Engineer: The target is the regulatory protein RecX from Teredinibacter, and we start from a 72-residue minibinder.

Target: MNDSSLFSSDVDLSRKIYNAALALLGRREYSQKELHTKLTTKFGSHDQFLSADVEAALQRLESEGYLSDTRYAEAWVRSRMNRGFGRERLRMELAEKGVDEAIAEEALDGKVEEWPEVIETVWRKKFKQNPQGYAEKAKHMKFLRYRGFGFSEIEALFERLNREI

Starting binder: MDFDEFFASLSPAIREVLLVAMEDKGLSPDSFDLADFRDSPDFDELRIAIRFELGDEEARRFRDTVLRFASR

Modelled complex:
């Protein structure tokens, strides 16, 4: 229980975990869950590994301002929108990253005026002309759904394209 | 690894999502390396797309199939 080996190991390994986490955060934003998984994978085979050491390191980094799910979500949304992914998919991606629903929705809503332009840009890059008939609409729908746009967003796009004829 | 064998092991619905993703990314069966795919961001992206389109169970099946075939 109060083995000096365990006590000494906790101090040394927890410092290494913190430093590794800090180095990772110096390169890009991480979510709490993503960083937890990455540190657990890196250090989990050590004889003296405790998951509590990872959790303590993350709590410290958060309190110091180096780790923020809010900043992560904002960066994720910006990056994925620029790559042409829709809000419905981004909501699911952020949930997969362990980002709290309120934080994710705030990040998505921060782009509310841009979403109609995103779907139109993605569509114009992929397709050369408006869909003719139901079969072509289905093909366009399938692609835009894959990119994570909602059905109502896609229908609104098709209505706008029809008015441009 | 034989892409056709991997592809045939997938449900029709998963195959449709995979074909859309490959077309979008400009990938062909001849250049598709399952181990590289497993280790790339594209694996997570496609798994999430399948979850979005088809639900949790199909996404799990896709992941398990990729992991199984990539280890062969």
């Amino acid at each position: 229980m109060n083995d000096s080996s365990l006590f000494s190991s906790d101090v040394d390994l927890s410092r290494k975990i913190y430093n590794a986490a800090l180095a990772l955060l110096g390169r890009r934003e991480y979510s709490q869950k993503e960083l937890h998984t990455k540190l657990t994978t890196k250090f989990g085979s050590h004889d003296q590994f405790l998951s509590a050491d990872v959790e303590a390191a993350l709590q410290r980094l958060e309190s110091e301002g180096y780790l923020s799910d809010t900043r992560y979500a904002e960066a994720w949304v910006r990056s994925r929108m620029n790559r042409g992914f829709g809000r419905e998919r981004l909501r699911m991606e952020l949930a997969e990253k362990g980002v709290d629903e309120a934080i994710a929705e705030e990040a998505l809503d921060g782009k509310v005026e841009e979403w109609p332009e995103v779907i139109e840009t993605v569509w114009r890059k992929k397709f050369k002309q408006n869909p003719q008939g139901y079969a072509e609409k289905a093909k366009h729908m399938k692609f835009l759904r894959y990119r994570g746009f909602g059905f109502s967003e896609i229908e609104a796009l098709f209505e706008r394209l029809n008015r441009e004829i | 690894m034989d892409f056709d064998e991997f592809f045939a092991s997938l449900s029709p619905a998963i195959r449709e999502v995979l074909l859309v993703a490959m077309e979008d990314k400009g990938l062909s069966p001849d250049s598709f390396d399952l181990a590289d795919f497993r280790d790339s961001p594209d694996f997570d992206e496609l798994r999430i797309a399948i979850r979005f389109e088809l639900g949790d169970e199909e996404a799990r099946r896709f992941r398990d199939t990729v992991l199984r075939f990539a280890s062969r």

What is the site like?

Analyst: It is mostly helical, mixing arginines and lysines with acidic and hydrophobic side chains. Binder helices 2 and 4 lie against it. All structures and binding outcomes here are computed predictions, not measurements. Residues numbered 80 and above are the target's; the others we discuss are the binder's.

Engineer: What does Val20→Trp + Arg51→Trp do?

Analyst: Val20 rests against the target's Lys142, Phe143 and Tyr146, while Arg51 touches Met92 and pairs with Glu96. Computed binding goes down. The mutant has no reliable placement, perhaps because of the added bulk or the missing charge.

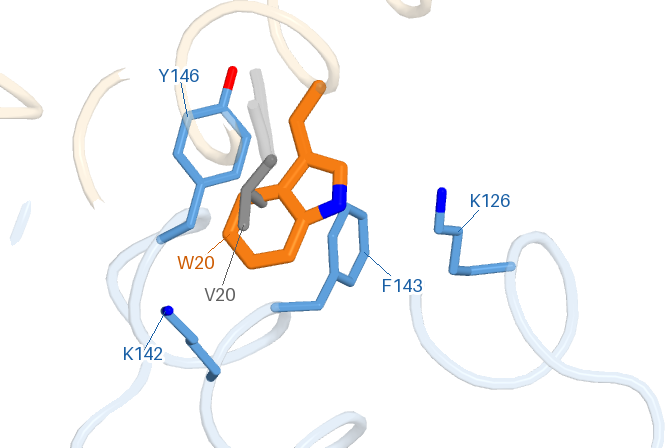
Val20→Trp near Lys142, Phe143 and Tyr146, with the old side chain gray, the new one orange and target residues blue. These views use one predicted model apiece and draw its polar contacts as dashes; only those that persist from model to model count as bonds in the text.

Engineer: And Ala21→Gly + Phe52→Trp?

Analyst: Ala21 touches Tyr146, and Phe52 lies against Glu88, Met92, Arg145 and Gly148. The pair is expected to enhance affinity and becomes the parent sequence for further substitutions. Trp52 leaves Met92 but hydrogen-bonds to the Arg145 backbone. Gly21 only grazes Tyr146, which binder Leu46 now meets. Either substitution could be responsible.

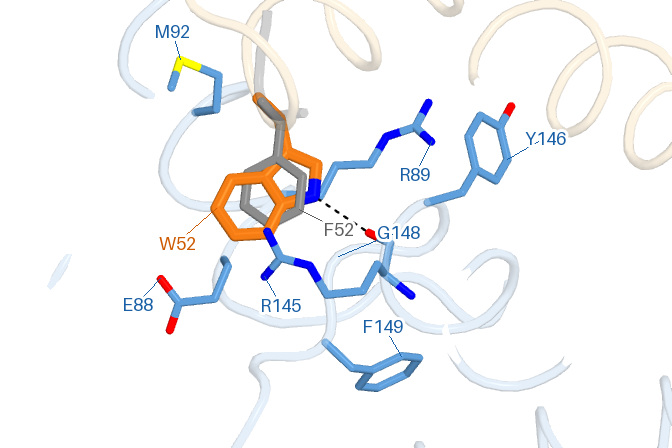
Phe52→Trp among target Glu88, Met92, Arg145 and Gly148.

Engineer: What about Val17→Ile + Lys25→Asp + Glu45→Asp + Arg61→Val?

Analyst: Val17 and Lys25 skim Tyr146, Glu45 pairs with Arg80 and has a backbone hydrogen bond to Arg89, and Arg61 in helix 5 has no stable partner. This mutant scores far below the parent sequence. Its docking is uncertain, so contacts cannot identify the cause.

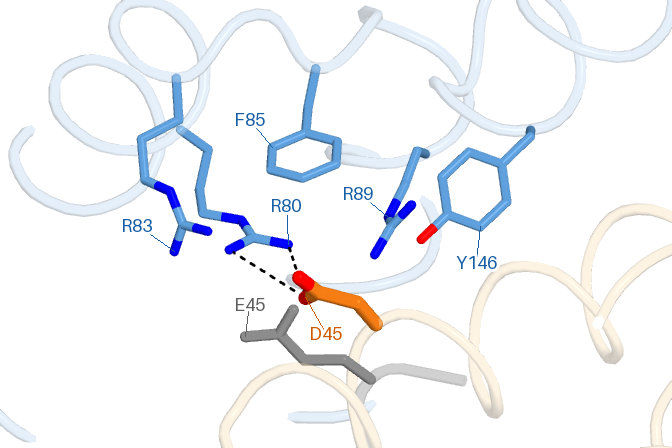
Glu45→Asp beside target Arg80, Arg83 and Arg89.

Engineer: How does Lys25→Met + Leu46→Tyr + Arg47→Tyr + Trp52→Thr fare?

Analyst: Lys25 brushes Tyr146, Leu46 rests on it, Arg47 pairs with Glu96, and Trp52 meets Glu88, Arg145 and Gly148. Computed binding goes down sharply, with no dependable pose. Removing both a salt bridge and a large hydrophobic side chain may contribute.

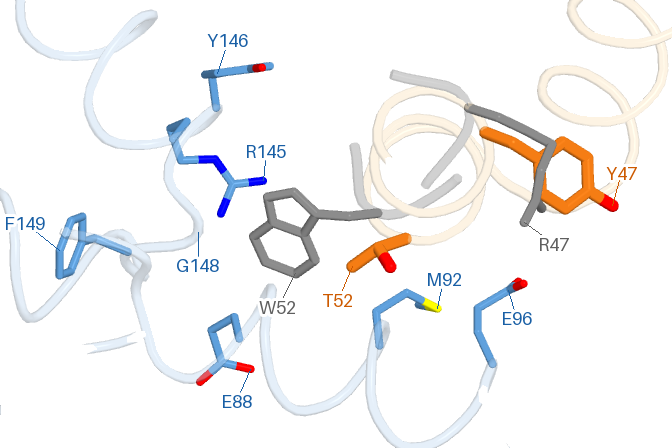
Trp52→Thr and Arg47→Tyr, overlaid on the earlier pose, near target Met92, Glu96 and Arg145.

Engineer: And Glu53→Phe alone?

Analyst: Glu53, in helix 4, lies against Arg145. The substitution is expected to reduce affinity. Phe53 touches Lys142 and Arg145, and Trp52 reaches Met92, but extra packing apparently cannot replace a negative charge beside these basic residues.

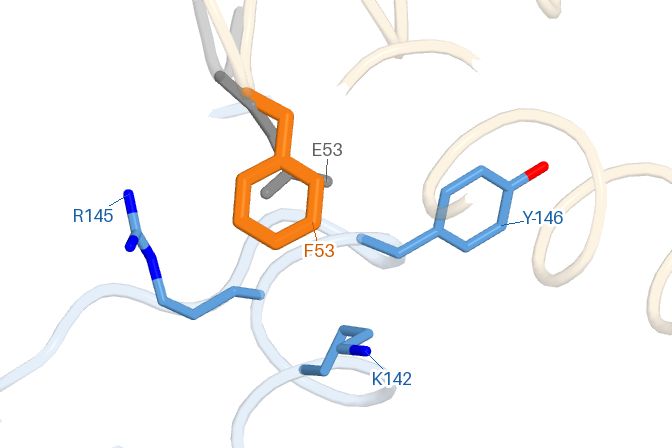
Glu53→Phe beside target Lys142, Arg145 and Tyr146.

Engineer: What happens with Ala49→His?

Analyst: Ala49, also in helix 4, sits against Tyr146. The mutant scores far below the parent sequence and cannot be placed with confidence. A space suited to a methyl group probably cannot take a polar ring.

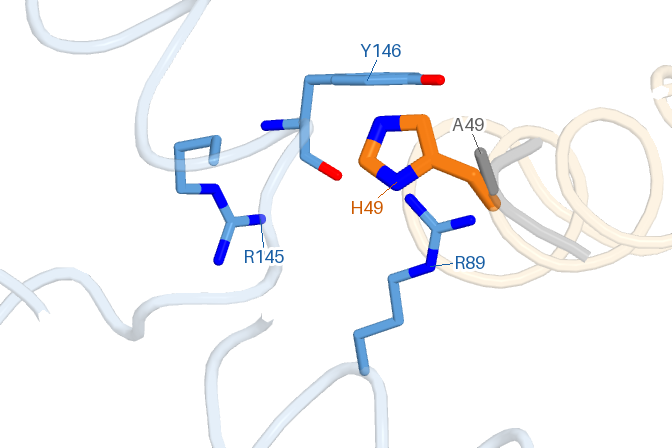
Ala49→His near target Arg89, Arg145 and Tyr146.

Engineer: And Glu23→Phe + Glu45→Asn + Leu46→His + Glu53→Leu?

Analyst: Glu23 hardly reaches Lys126, Glu45 pairs with Arg80, Leu46 meets Tyr146, and Glu53 meets Arg145. Computed binding goes down. Phe23 gains Lys126, Phe127 and Phe143, and Asn45 hydrogen-bonds to Arg80 and Arg89. Leu53 keeps Arg145, but Trp52 stops packing there and His46 nearly loses Tyr146. Removing three acids from a basic site may outweigh the gains.

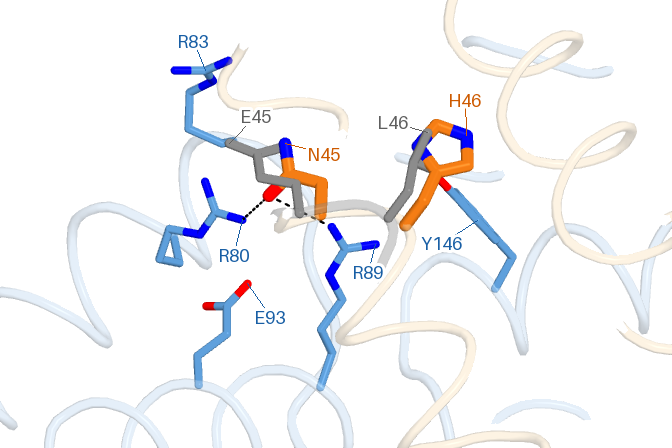
Glu45→Asn and Leu46→His near target Arg80, Arg89 and Tyr146.

Engineer: What of Glu16→Arg + Leu46→Phe + Arg51→Gln + Glu53→Tyr?

Analyst: Glu16 grazes Lys142, Leu46 touches Tyr146, Arg51 engages Met92 and Glu96, and Glu53 touches Arg145. These substitutions are expected to reduce affinity greatly. No convincing complex emerges, possibly because the charges no longer complement the target's.

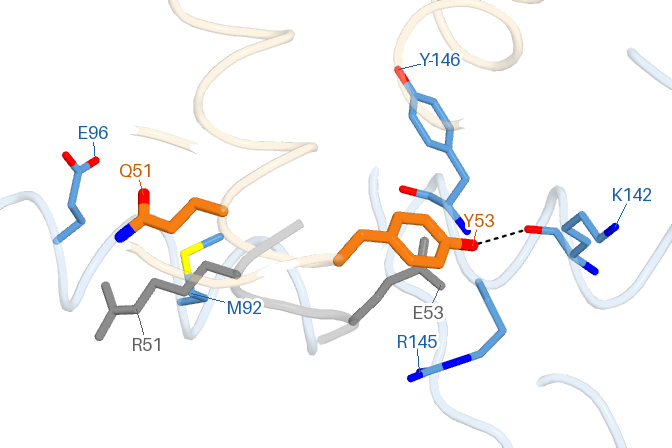
Glu53→Tyr and Arg51→Gln near target Met92, Glu96 and Arg145.

Engineer: What does Glu45→Thr do?

Analyst: Glu45, in helix 4, links to Arg80 and Arg89. Computed binding goes down steeply. Thr45 keeps the backbone hydrogen bond to Arg89 but forms no salt bridge, suggesting that this arginine cluster needs an acid.

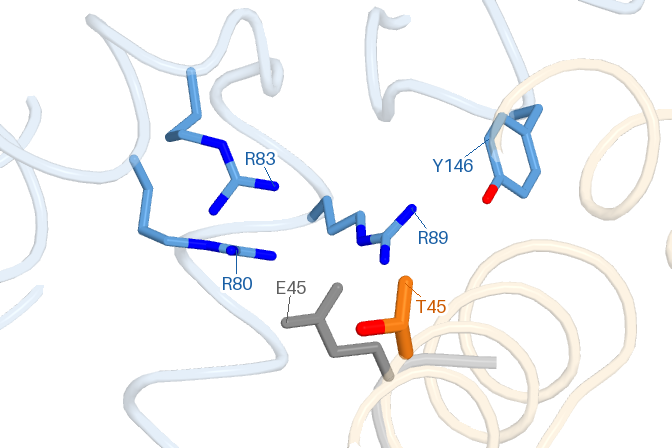
Glu45→Thr beside target Arg80, Arg83 and Arg89.

Engineer: And Trp52→Leu?

Analyst: Trp52 contacts Glu88, Arg145 and Gly148 and hydrogen-bonds to the Arg145 backbone. The mutant scores far above the parent sequence and replaces it. Leu52 settles against Glu88, Arg89 and Met92, binder Ile48 gains Met92, and Glu53 forms a salt bridge with Arg145. The smaller hydrophobic side chain probably lets helix 4 seat better.

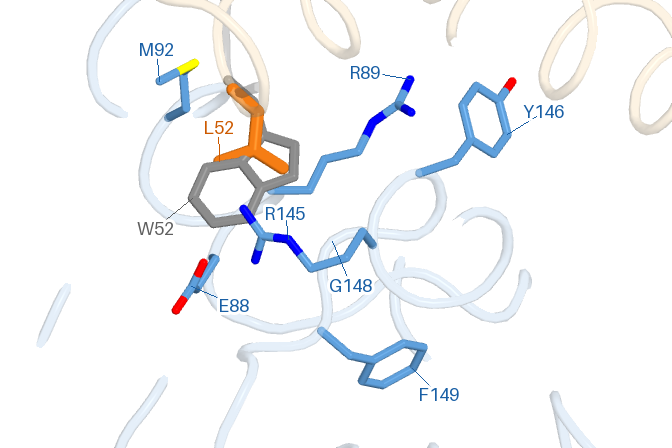
Trp52→Leu among target Glu88, Arg89, Met92 and Arg145.

Engineer: How about Glu23→Asp?

Analyst: Glu23, in helix 2, makes only glancing contact with Lys126. Computed binding is essentially unchanged, so the parent sequence stays. Asp23 forms a salt bridge with Lys126, but competition from water may leave it worth little.

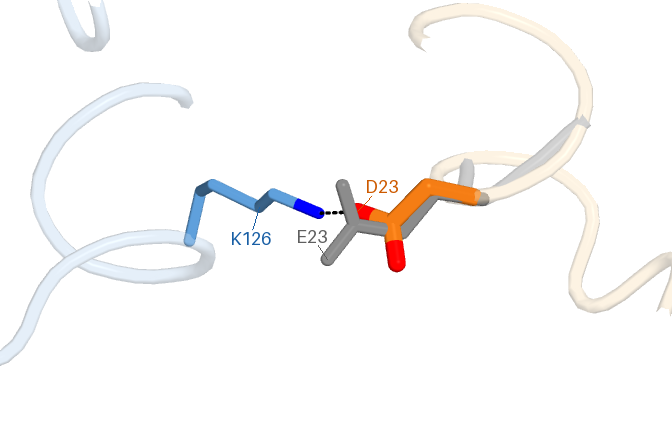
Glu23→Asp beside target Lys126.

Engineer: And Val20→Trp + Leu52→Lys?

Analyst: Val20 touches Lys142 and Tyr146, while Leu52 meets Glu88, Arg89 and Met92. This mutant scores far below the parent sequence and lacks a trustworthy pose. Tryptophan may crowd helix 2, and lysine would put a positive charge near Arg89.

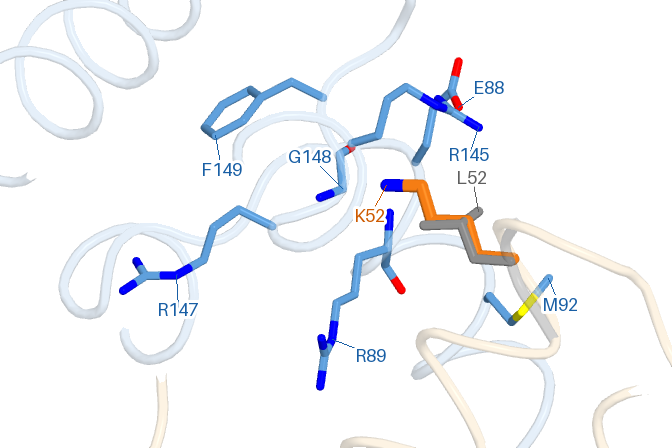
Leu52→Lys, overlaid on the earlier pose, near target Glu88, Arg89 and Met92.

Engineer: What about Met1→Ser + Ser31→Thr + Ala35→Glu + Glu45→Asp?

Analyst: Met1 and Ser31 in loops and Ala35 in helix 3 have no lasting target contact, while Glu45 pairs with Arg80. The mutant scores about level with the parent sequence and is not kept. Asp45 pairs with Arg89 instead and sits near the like-charged Glu93, plausibly an even trade. The other three stay off the interface.

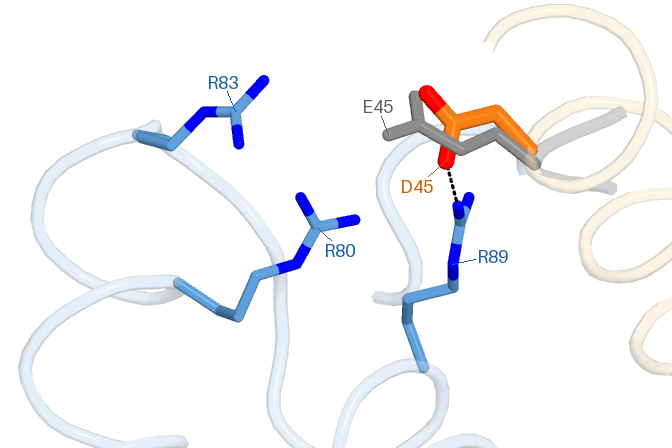
Glu45→Asp near target Arg80, Arg83 and Arg89.

Engineer: And Val17→Ile + Glu23→Asp + Glu45→Asp + Leu46→Val?

Analyst: Val17 skims Tyr146, Glu23 skims Lys126, Glu45 pairs with Arg80, and Leu46 rests on Tyr146. Computed binding goes up, making this the parent sequence. Ile17 and Val46 both press on Tyr146, Asp23 pairs with Lys126, and Asp45 bridges Arg80 and Arg89 despite nearby Glu93. Binder Val20 loses Lys142. Both aspartates appeared earlier without a gain, so the repacking around Tyr146 may matter, though no substitution can be singled out.

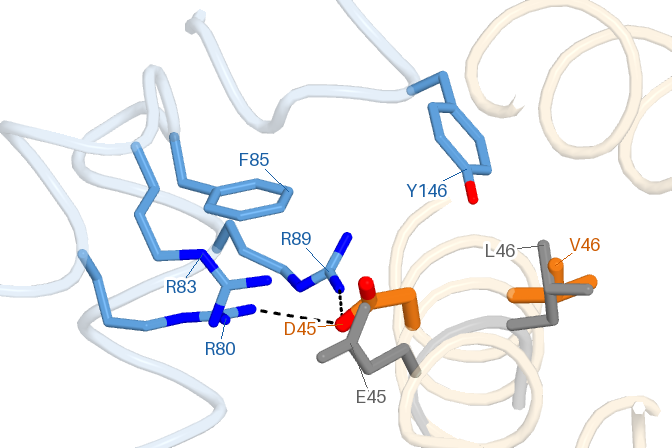
Glu45→Asp and Leu46→Val near target Arg80, Arg89 and Tyr146.

Engineer: How does Glu16→Ile + Lys25→Ala + Asp45→Tyr + Arg47→Pro fare?

Analyst: Glu16 pairs with Lys142, Asp45 with Arg80 and Arg89, and Arg47 with Glu96, while Lys25 sits near the like-charged Arg83. The set is expected to reduce affinity severely. No clear placement remains, probably because salt bridges vanish and proline may distort helix 4.

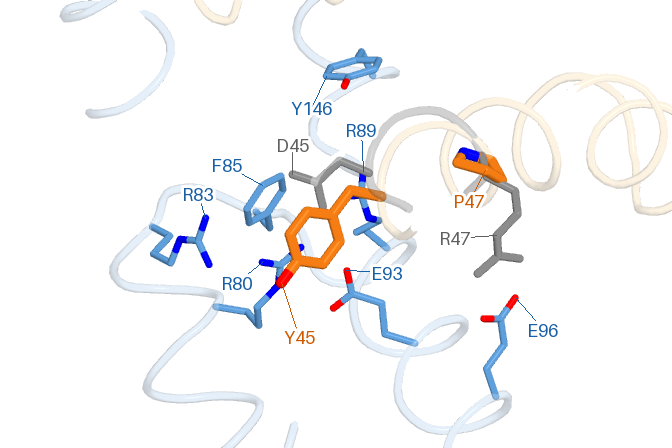
Asp45→Tyr and Arg47→Pro, overlaid on the earlier pose, near target Arg80, Arg89 and Glu96.

Engineer: And Val20→Leu + Glu53→Pro?

Analyst: Val20 touches Tyr146, and Glu53 forms a salt bridge with Arg145. Computed binding goes down. Leu20 adds Lys142, but Pro53 has no steady partner, and packing is lost between Asp45 and Arg89 and between Val46 and Tyr146. The missing acid or proline's strain on the helix could explain it.

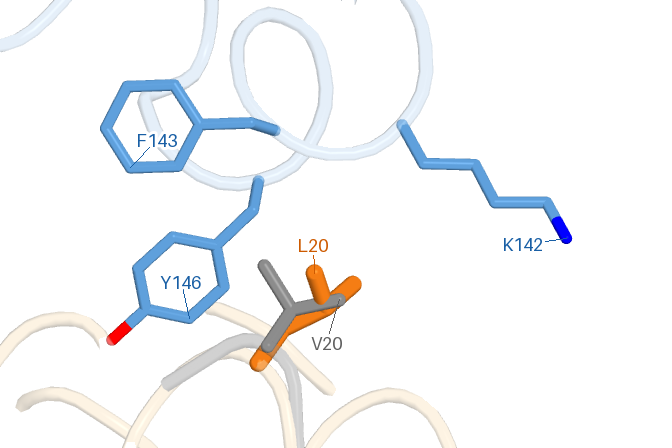
Val20→Leu near target Lys142, Phe143 and Tyr146.

Engineer: Which design comes out best overall?

Analyst: The one carrying Val17→Ile + Ala21→Gly + Glu23→Asp + Glu45→Asp + Leu46→Val + Phe52→Leu. It scores far above the start, with a confidently predicted interface.

Final binder: MDFDEFFASLSPAIREILLVGMDDKGLSPDSFDLADFRDSPDFDDVRIAIRLELGDEEARRFRDTVLRFASR

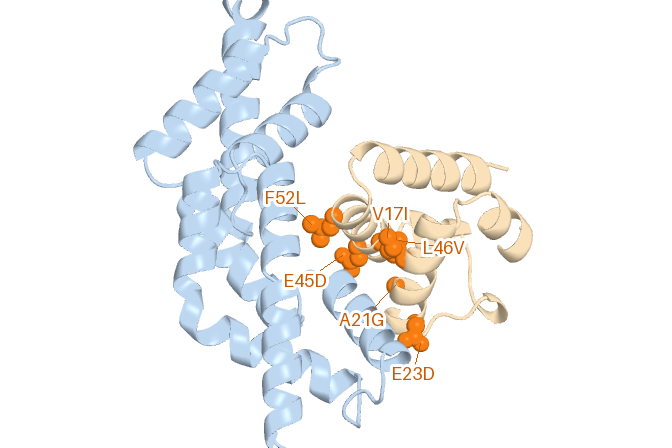
The final complex, with the target pale blue, the binder pale orange and side chains that differ from the start as orange spheres.

Engineer: So what does this target want from a binder?

Analyst: The predictions favor compact hydrophobic side chains at two patches. Binder Ile17, Val20, Val46 and Ala49 surround the target's Tyr146, while Ile48 and Leu52 cover Arg89 and Met92. Single substitutions support alanine over histidine at 49 and leucine over tryptophan at 52.

Around these patches they favor complementary charges, especially an acid at 45 for Arg80 and Arg89, and glutamate at 53 for Arg145. In the modelled complex, Glu16 also pairs with Lys142, Asp24 with Arg147, and Arg47 and Arg51 with Glu96, though none is tested alone.

They disfavor neutralizing 45 or 53, even when new contacts appear. On the weaker evidence of combined substitutions, they also disfavor tryptophan at 20, polar or charged side chains at 52, and proline in helix 4.